# Refining a nanobody against a Mycolicibacter DUF3846 protein

The target is a DUF3846 domain-containing protein from Mycolicibacter, possibly just one domain of it. All structures here are computer models, and every effect on binding is estimated from their interfaces rather than measured.

Target sequence: MTDTCISALVLYADSAAIPYPSQLNPDVERYHAIVGGYIESVRLTMPDGTQAAMYVNEEGKLDGLPVNPVATLLVRTLNLHIGKQDIVGTVVIVGVDGCEDADVPGAVVSVVQQLHVELRIAGYVRTLRERGER

Starting nanobody (VHH): QVQLQESGGGLVQAGGSLRLSCTYSGQIAFIIALGWFRQAPGKERETVATIERLFGAVQYADAVKGRFTISRDNAKDTVYLEMNSLKPEDTAVYYCASSSDGWDEGDYDNWGQGTQVTVSS

Modelled complex:
């Protein structure tokens, strides 16, 4: 049993809480447990060259997992062109150090938190407009 | 879906100024980038200026650098194109567009109907 942990960002599809990094053991079994199945990796590249990896459920669409709006917006905002596919289910974001997973970069955490807040505000404003129209 | 409505076009003398506005609505939380594009008669549509959502980065076509400014007002859900020192070759239909995925030239997938700008000698 290893005591090695890294800072990772777990994004749930429907969480209202601002996501913050948490400590976890960076092994495949841990990722499988969090994601809820077999994983695939999406490489994230920030405009400043910062690299990260996002682990997603590789069968999530077949399993009918819900859209993860923050993760979806993150991929689209980073200009990664993985298609117009939605990211579904719970995802894990970590940093990359060569071939190893590493602490999630602060720049990535900041972007994710900004996108989360923007989605929450947009949802609130839309609700107010709908009530005003009734 | 995102709806886009341009305004502010018209006839202006060379050397003059004009400000275009584009109001966006609908699923605006998913806008990744906004841009102004133009198409003169007999020519292909070309990028004029873009503004990226997350980092605020702006890009300009070489032909308009120093004369045009793109900006975004989040409180009014509006993107602007301030056009100064206008030349007859700026005459075109100007389109507002948004991207739902990325900010490369081919990523713009929602388009307004366009507004005519005519610059006379």
């Amino acid at each position: 049993m290893t005591d090695t942990c890294i800072s990772a960002l777990v994004l749930y599809a429907d969480s209202a809480a601002i996501p913050y990094p948490s400590q976890l053991n960076p092994d495949v079994e841990r990722y499988h447990a969090i994601v809820g199945g077999y994983i695939e990796s999406v490489r994230l590249t920030m405009p400043d060259g910062t690299q990260a990896a996002m682990y997603v459920n590789e069968e999530g669409k077949l399993d009918g997992l819900p859209v993860n709006p923050v993760a979806t917006l993150l991929v689209r905002t980073l200009n990664l062109h993985i298609g117009k596919q939605d990211i579904v289910g719970t995802v894990v974001i970590v940093g990359v150090d060569g071939c190893e997973d590493a602490d999630v970069p602060g720049a990535v955490v900041s972007v994710v938190q900004q996108l989360h807040v923007e989605l929450r505000i947009a949802g609130y404003v839309r609700t107010l407009r709908e009530r005003g129209e009734r | 879906q995102v709806q886009l409505q341009e305004s502010g076009g018209g006839l202006v003398q060379a050397g003059g100024s004009l400000r275009l506005s584009c109001t966006y609505s609908g699923q605006i939380a998913f806008i990744i980038a906004l841009g102004w594009f133009r198409q003169a008669p007999g020519k292909e549509r070309e990028t004029v200026a873009t503004i990226e959502r997350l980092f605020g980065a702006v890009q300009y076509a070489d032909a308009v650098k120093g004369r045009f400014t793109i900006s975004r007002d989040n409180a009014k859900d509006t993107v602007y194109l301030e056009m100064n020192s206008l030349k007859p070759e700026d005459t075109a239909v100007y389109y507002c567009a948004s991207s739902s995925d990325g900010w490369d030239e081919g990523d713009y997938d929602n388009w307004g109907q366009g507004t005519q700008v005519t610059v006379s000698s």

Residues are numbered sequentially along each chain, not by an antibody scheme.

The starting nanobody touches the target with all three binding loops. In CDR1, Phe30 rests on the target's Leu119, and Ile32 on Arg76 and Thr77. In CDR2, Arg53 forms a salt bridge with the target's Glu118, while Leu54 and Phe55 cover a largely nonpolar patch of Met46, Pro47, Thr77 and Val111. CDR3 follows the target from Arg76 to Lys84, combining the packing of Trp103 with hydrogen bonds and a salt bridge.

## I32F

With I32F in CDR1, predicted affinity falls sharply. The binder's Ile32 fits against the target's helical residues Arg76 and Thr77, whereas the phenylalanine candidate has no reliable docking arrangement. A rigid aromatic ring may need more room than this spot offers.

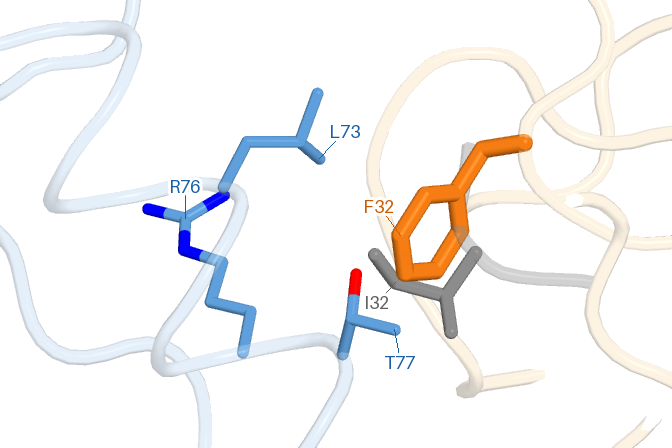
I32F beside the target's Leu73, Arg76 and Thr77, with the old side chain gray, the new one orange and target residues blue. The close-ups each come from a single predicted structure, whose polar contacts are dashed; the discussion ignores those that don't recur across predictions.

## W103S

The CDR3 replacement W103S makes a far poorer predicted binder. Trp103 lies across the target's Thr77, Leu78 and Asn79, and its backbone hydrogen-bonds to Asn79. With serine, the complex cannot be modelled confidently. The likely cost is the loss of the ring's broad surface, with nothing to compensate.

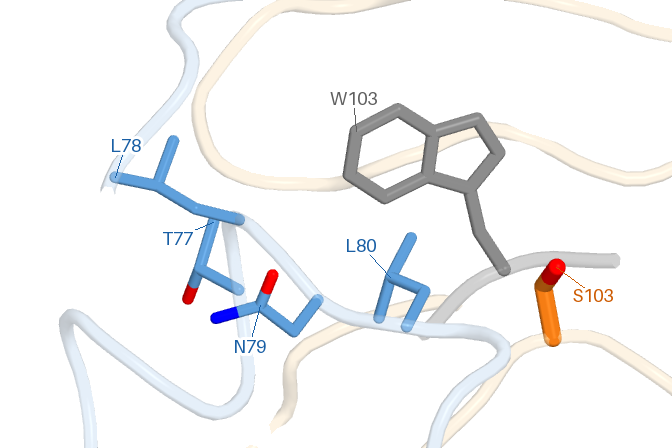
W103S with the target's Thr77, Leu78, Asn79 and Leu80.

## D104F

The candidate carrying D104F in CDR3 is predicted to bind much more weakly. Asp104 hydrogen-bonds to the target's Asn79 and leans against His81. Phenylalanine adds bulk and cannot make that side-chain bond, which may be why no dependable pose emerges.

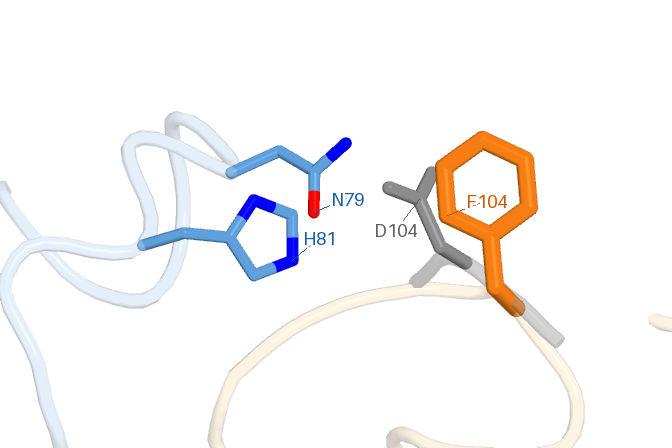
D104F near the target's Asn79 and His81, with the variant laid onto the earlier design's pose.

## W103D

Predicted affinity falls with W103D. Where tryptophan covers the target's Thr77 to Asn79, aspartate sits against Leu80 and His81 and hydrogen-bonds to the histidine. The binder's Phe55 picks up Thr77, but CDR3 loses its hydrogen bonds from Gly102 to Arg76, Asp104 to Asn79 and Asp107 to His81. In this setting, the new contacts apparently do not repay the disruption to the loop.

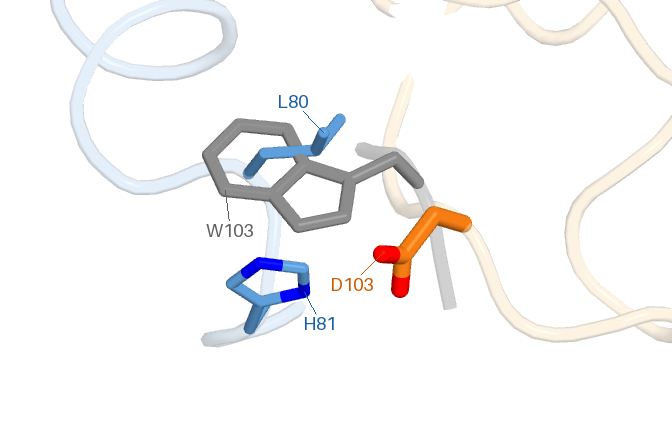
W103D with the target's Leu80 and His81, with the old binder laid onto the new pose.

## R53D

R53D, in CDR2, causes a steep drop in predicted affinity. The binder's Arg53 pairs with the target's helical Glu118, while the aspartate candidate cannot be placed with confidence. Reversing the charge probably turns an attraction into a repulsion.

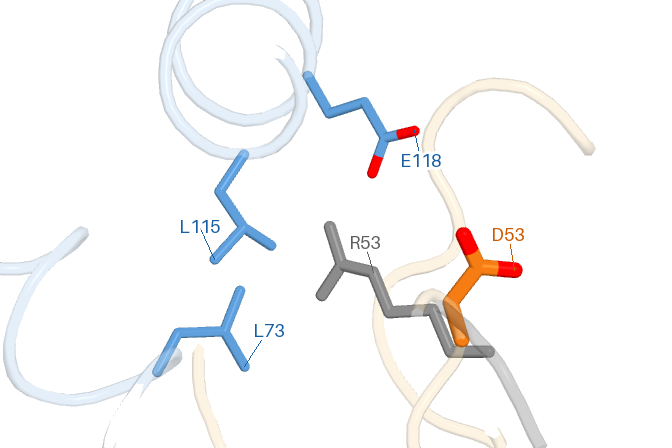
R53D with the target's Leu73, Leu115 and Glu118.

## E52R

With E52R in CDR2, the nanobody is predicted to bind more tightly, and this becomes the best design so far. Glu52 only grazes the target's Thr77, and Arg52 has no consistent contact, so the benefit seems indirect. Neighbouring Arg53 now lies against the target's Leu73 and Leu115, adding nonpolar contact to its salt bridge. Leu54 trades Thr77 for Pro47, which Phe55 releases. Later candidates carry E52R.

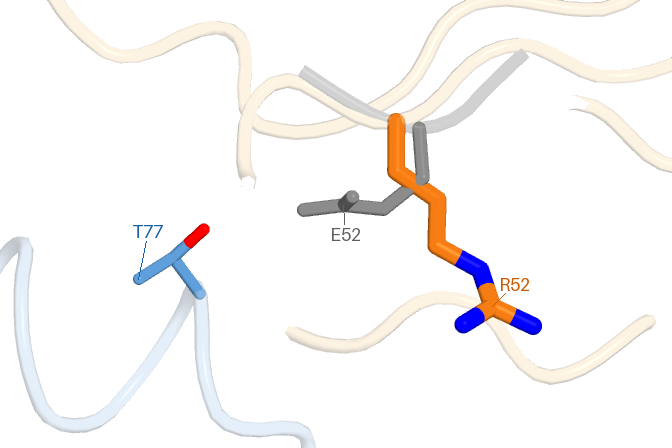
E52R beside the target's Thr77.

## D104R

D104R yields a much poorer predicted binder. Asp104's hydrogen bond to the target's Asn79 gives way to a complex with no trustworthy pose. Since phenylalanine fares similarly, this arrangement of CDR3 seems to favor a short hydrogen-bond acceptor here.

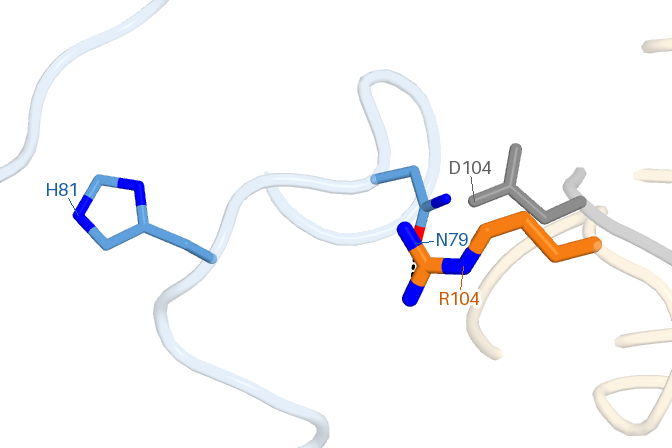
D104R with the target's Asn79 and His81.

## F30L, R53G and D101N

Together, F30L, R53G and D101N lower predicted affinity greatly. Beforehand, Phe30 in CDR1 touches the target's Pro69, Leu73 and Leu119, Arg53 in CDR2 reaches Leu73, Leu115 and Glu118, and Asp101 in CDR3 meets Arg76. Afterwards, the docking is too uncertain to assign contacts. Losing the Glu118 salt bridge is a plausible cause, given R53D, but the three effects cannot be separated.

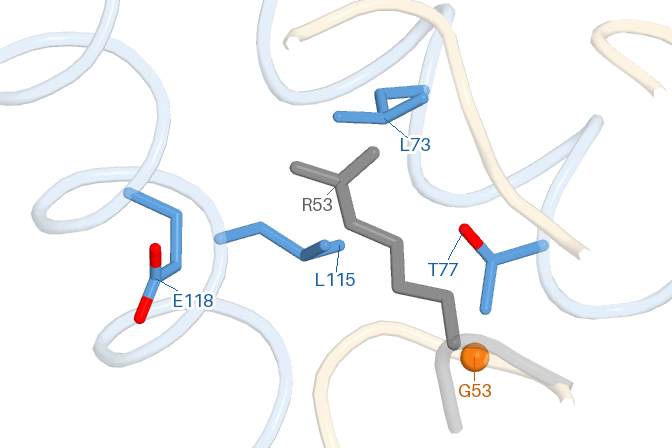
R53G with the target's Leu73, Thr77, Leu115 and Glu118.

## D101G

On its own, D101G is predicted to make binding far weaker. Asp101 rests against the target's Arg76, whereas glycine merely brushes Arg76 and Lys84. The binder's Ser100 gains a backbone hydrogen bond to Arg76, but Gly102 loses its own, and Trp103 loses its backbone bond to Asn79. The added flexibility may unsettle this particular loop arrangement.

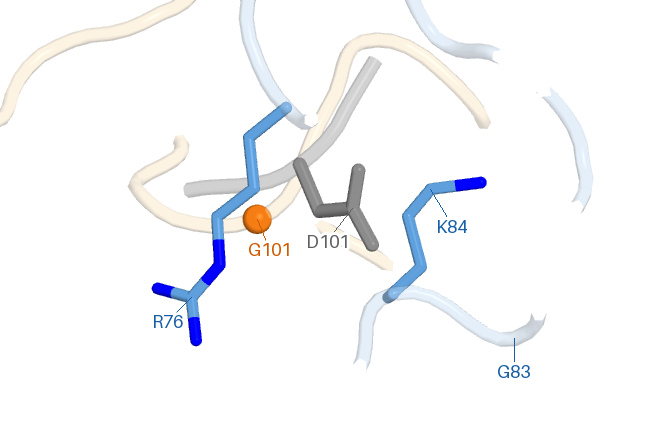
D101G with the target's Arg76, Gly83 and Lys84.

## D101S, W103F and D109S

The CDR3 combination of D101S, W103F and D109S is a far poorer predicted binder. The pose shifts, taking position 101 from the target's Arg76 to Lys84. Phe103 meets Leu80 but lacks Trp103's hydrogen bonds to Asn79 and the Thr77 backbone. Position 109 has no lasting contact before or after.

CDR2 gains some packing, but in CDR1, Phe30 leaves the target's Leu119 and Ile32 leaves Thr77. These losses may outweigh the gains, though no single replacement can be blamed.

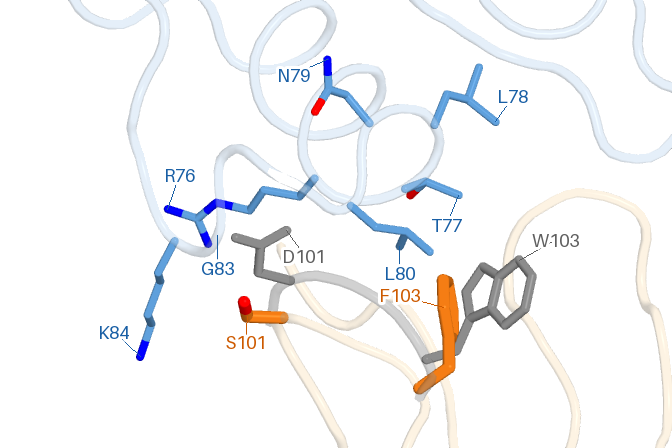
W103F and D101S with the target's Arg76 to Leu80, Gly83 and Lys84.

## F55V, D101G and W103D

Predicted affinity rises when F55V, D101G and W103D are combined, and all three pass into the best design so far. The pose shifts here too. In CDR2, Phe55 has only a glancing contact with the target's Val111, while the smaller Val55 nestles against Pro47 and Thr77. Gly101 exchanges aspartate's contact with Arg76 for a backbone hydrogen bond to Lys84. Asp103 gives up tryptophan's bonds to Thr77 and Asn79 and settles against Leu80 and His81.

In CDR1, Ala29 gains the target's Glu118 and Leu119, and Ile32 gains Leu80, although in CDR2 Arg53 leaves Leu73 and Leu115. D101G and W103D each lower predicted affinity when tried singly, and F55V is never tried alone, so the credit belongs to the set. A side chain that is costly in one pose can apparently suit another.

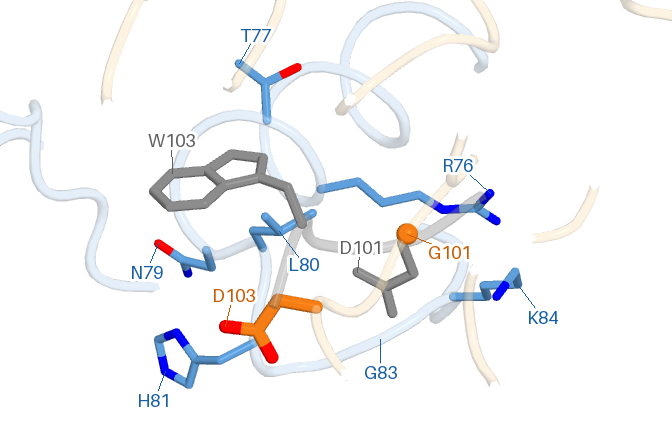
W103D and D101G with the target's Arg76, Thr77, Asn79, Leu80, His81, Gly83 and Lys84.

## A33V

A33V, in CDR1, gives a better predicted binder and is kept in the best design so far. Ala33 sits against the target's Leu80, yet Val33 hardly reaches it. Ile32 also leaves Leu80, and the hydrogen bonds from Arg52 to the Leu78 backbone and from Gly102 to the Leu80 backbone disappear. The contacts do not explain the gain.

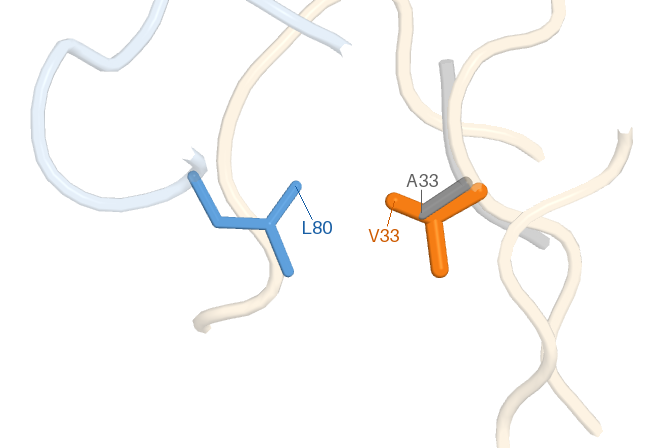
A33V beside the target's Leu80.

## G102W

The nanobody is predicted to bind more weakly with G102W in CDR3. Gly102 only skims the target's Leu80 and Gly83, while tryptophan presses against Leu80 and hydrogen-bonds to the backbone of Arg76 and Thr77. However, Gly101 loses its backbone bond to Lys84, and Asp103 leaves Leu80. The new contacts seem to come at the neighbours' expense.

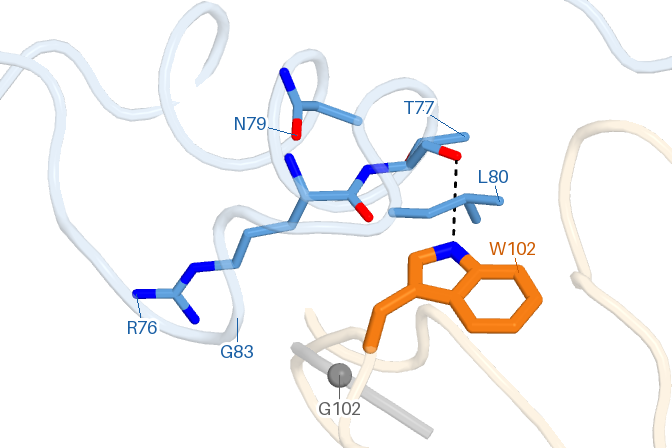
G102W with the target's Arg76, Thr77, Asn79, Leu80 and Gly83.

## A29T

Predicted affinity is essentially unchanged by A29T in CDR1, and alanine stays. Both side chains lie against the target's Glu118 and Leu119, suggesting room for a slightly larger residue but no reward for it.

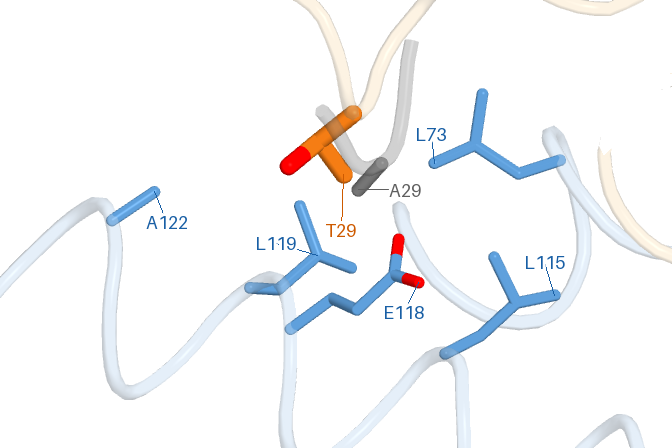
A29T with the target's Leu73, Leu115, Glu118, Leu119 and Ala122.

## G102A

G102A makes a poorer predicted binder. Like glycine, alanine has only faint contact with the target's Leu80, but Gly101's backbone bond and Asp107's salt bridge to Lys84 both vanish. Since tiny and large side chains alike break the Gly101 bond, the loop probably needs glycine's backbone freedom at 102.

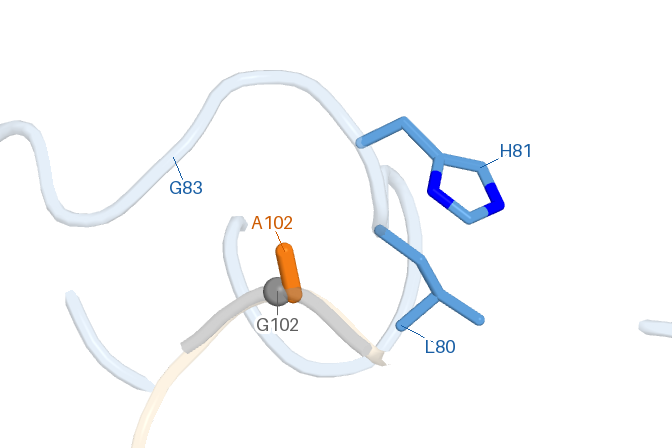
G102A with the target's Leu80, His81 and Gly83.

## The final design

The best design overall carries A33V, E52R, F55V, D101G and W103D. It is predicted to bind far more tightly than the start, with a confidently modelled interface.

Final sequence: QVQLQESGGGLVQAGGSLRLSCTYSGQIAFIIVLGWFRQAPGKERETVATIRRLVGAVQYADAVKGRFTISRDNAKDTVYLEMNSLKPEDTAVYYCASSSGGDDEGDYDNWGQGTQVTVSS

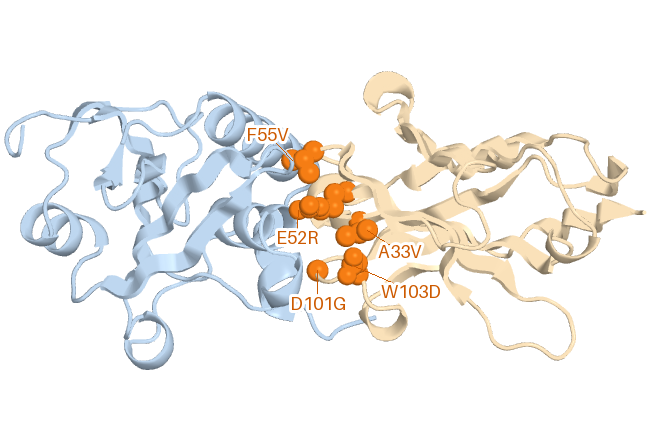
The whole final complex, with the target pale blue, the binder pale orange and the side chains that differ from the start as orange spheres.

## What this target wants from a binder

The predictions favor nonpolar side chains along the target's helices. The binder's Ala29, Phe30 and Ile32 cover Leu73, Arg76 and Leu119, Leu54 covers Val111, Gln114 and Leu115, and compact Val55 meets Thr77 and the loop residue Pro47. Valine is preferred to alanine at 33, for unclear reasons.

They also favor complementary charges: the binder's Arg53 for the target's Glu118, and Asp107 and Asp109 for Lys84. Arginine suits position 52, where it ends up against Leu80, hydrogen-bonded to the Thr77 backbone. In CDR3, Ser100 and Gly101 make backbone bonds to Arg76 and Lys84, apparently helped by glycine at 102, while Asp103 rests on Leu80.

The models argue against an aromatic ring at 32, a negative charge at 53, a side chain at 102 and, at least in the earlier pose, bulky residues at 104. They favor Gly101 and Asp103 only as a set with Val55, so these positions are best judged together.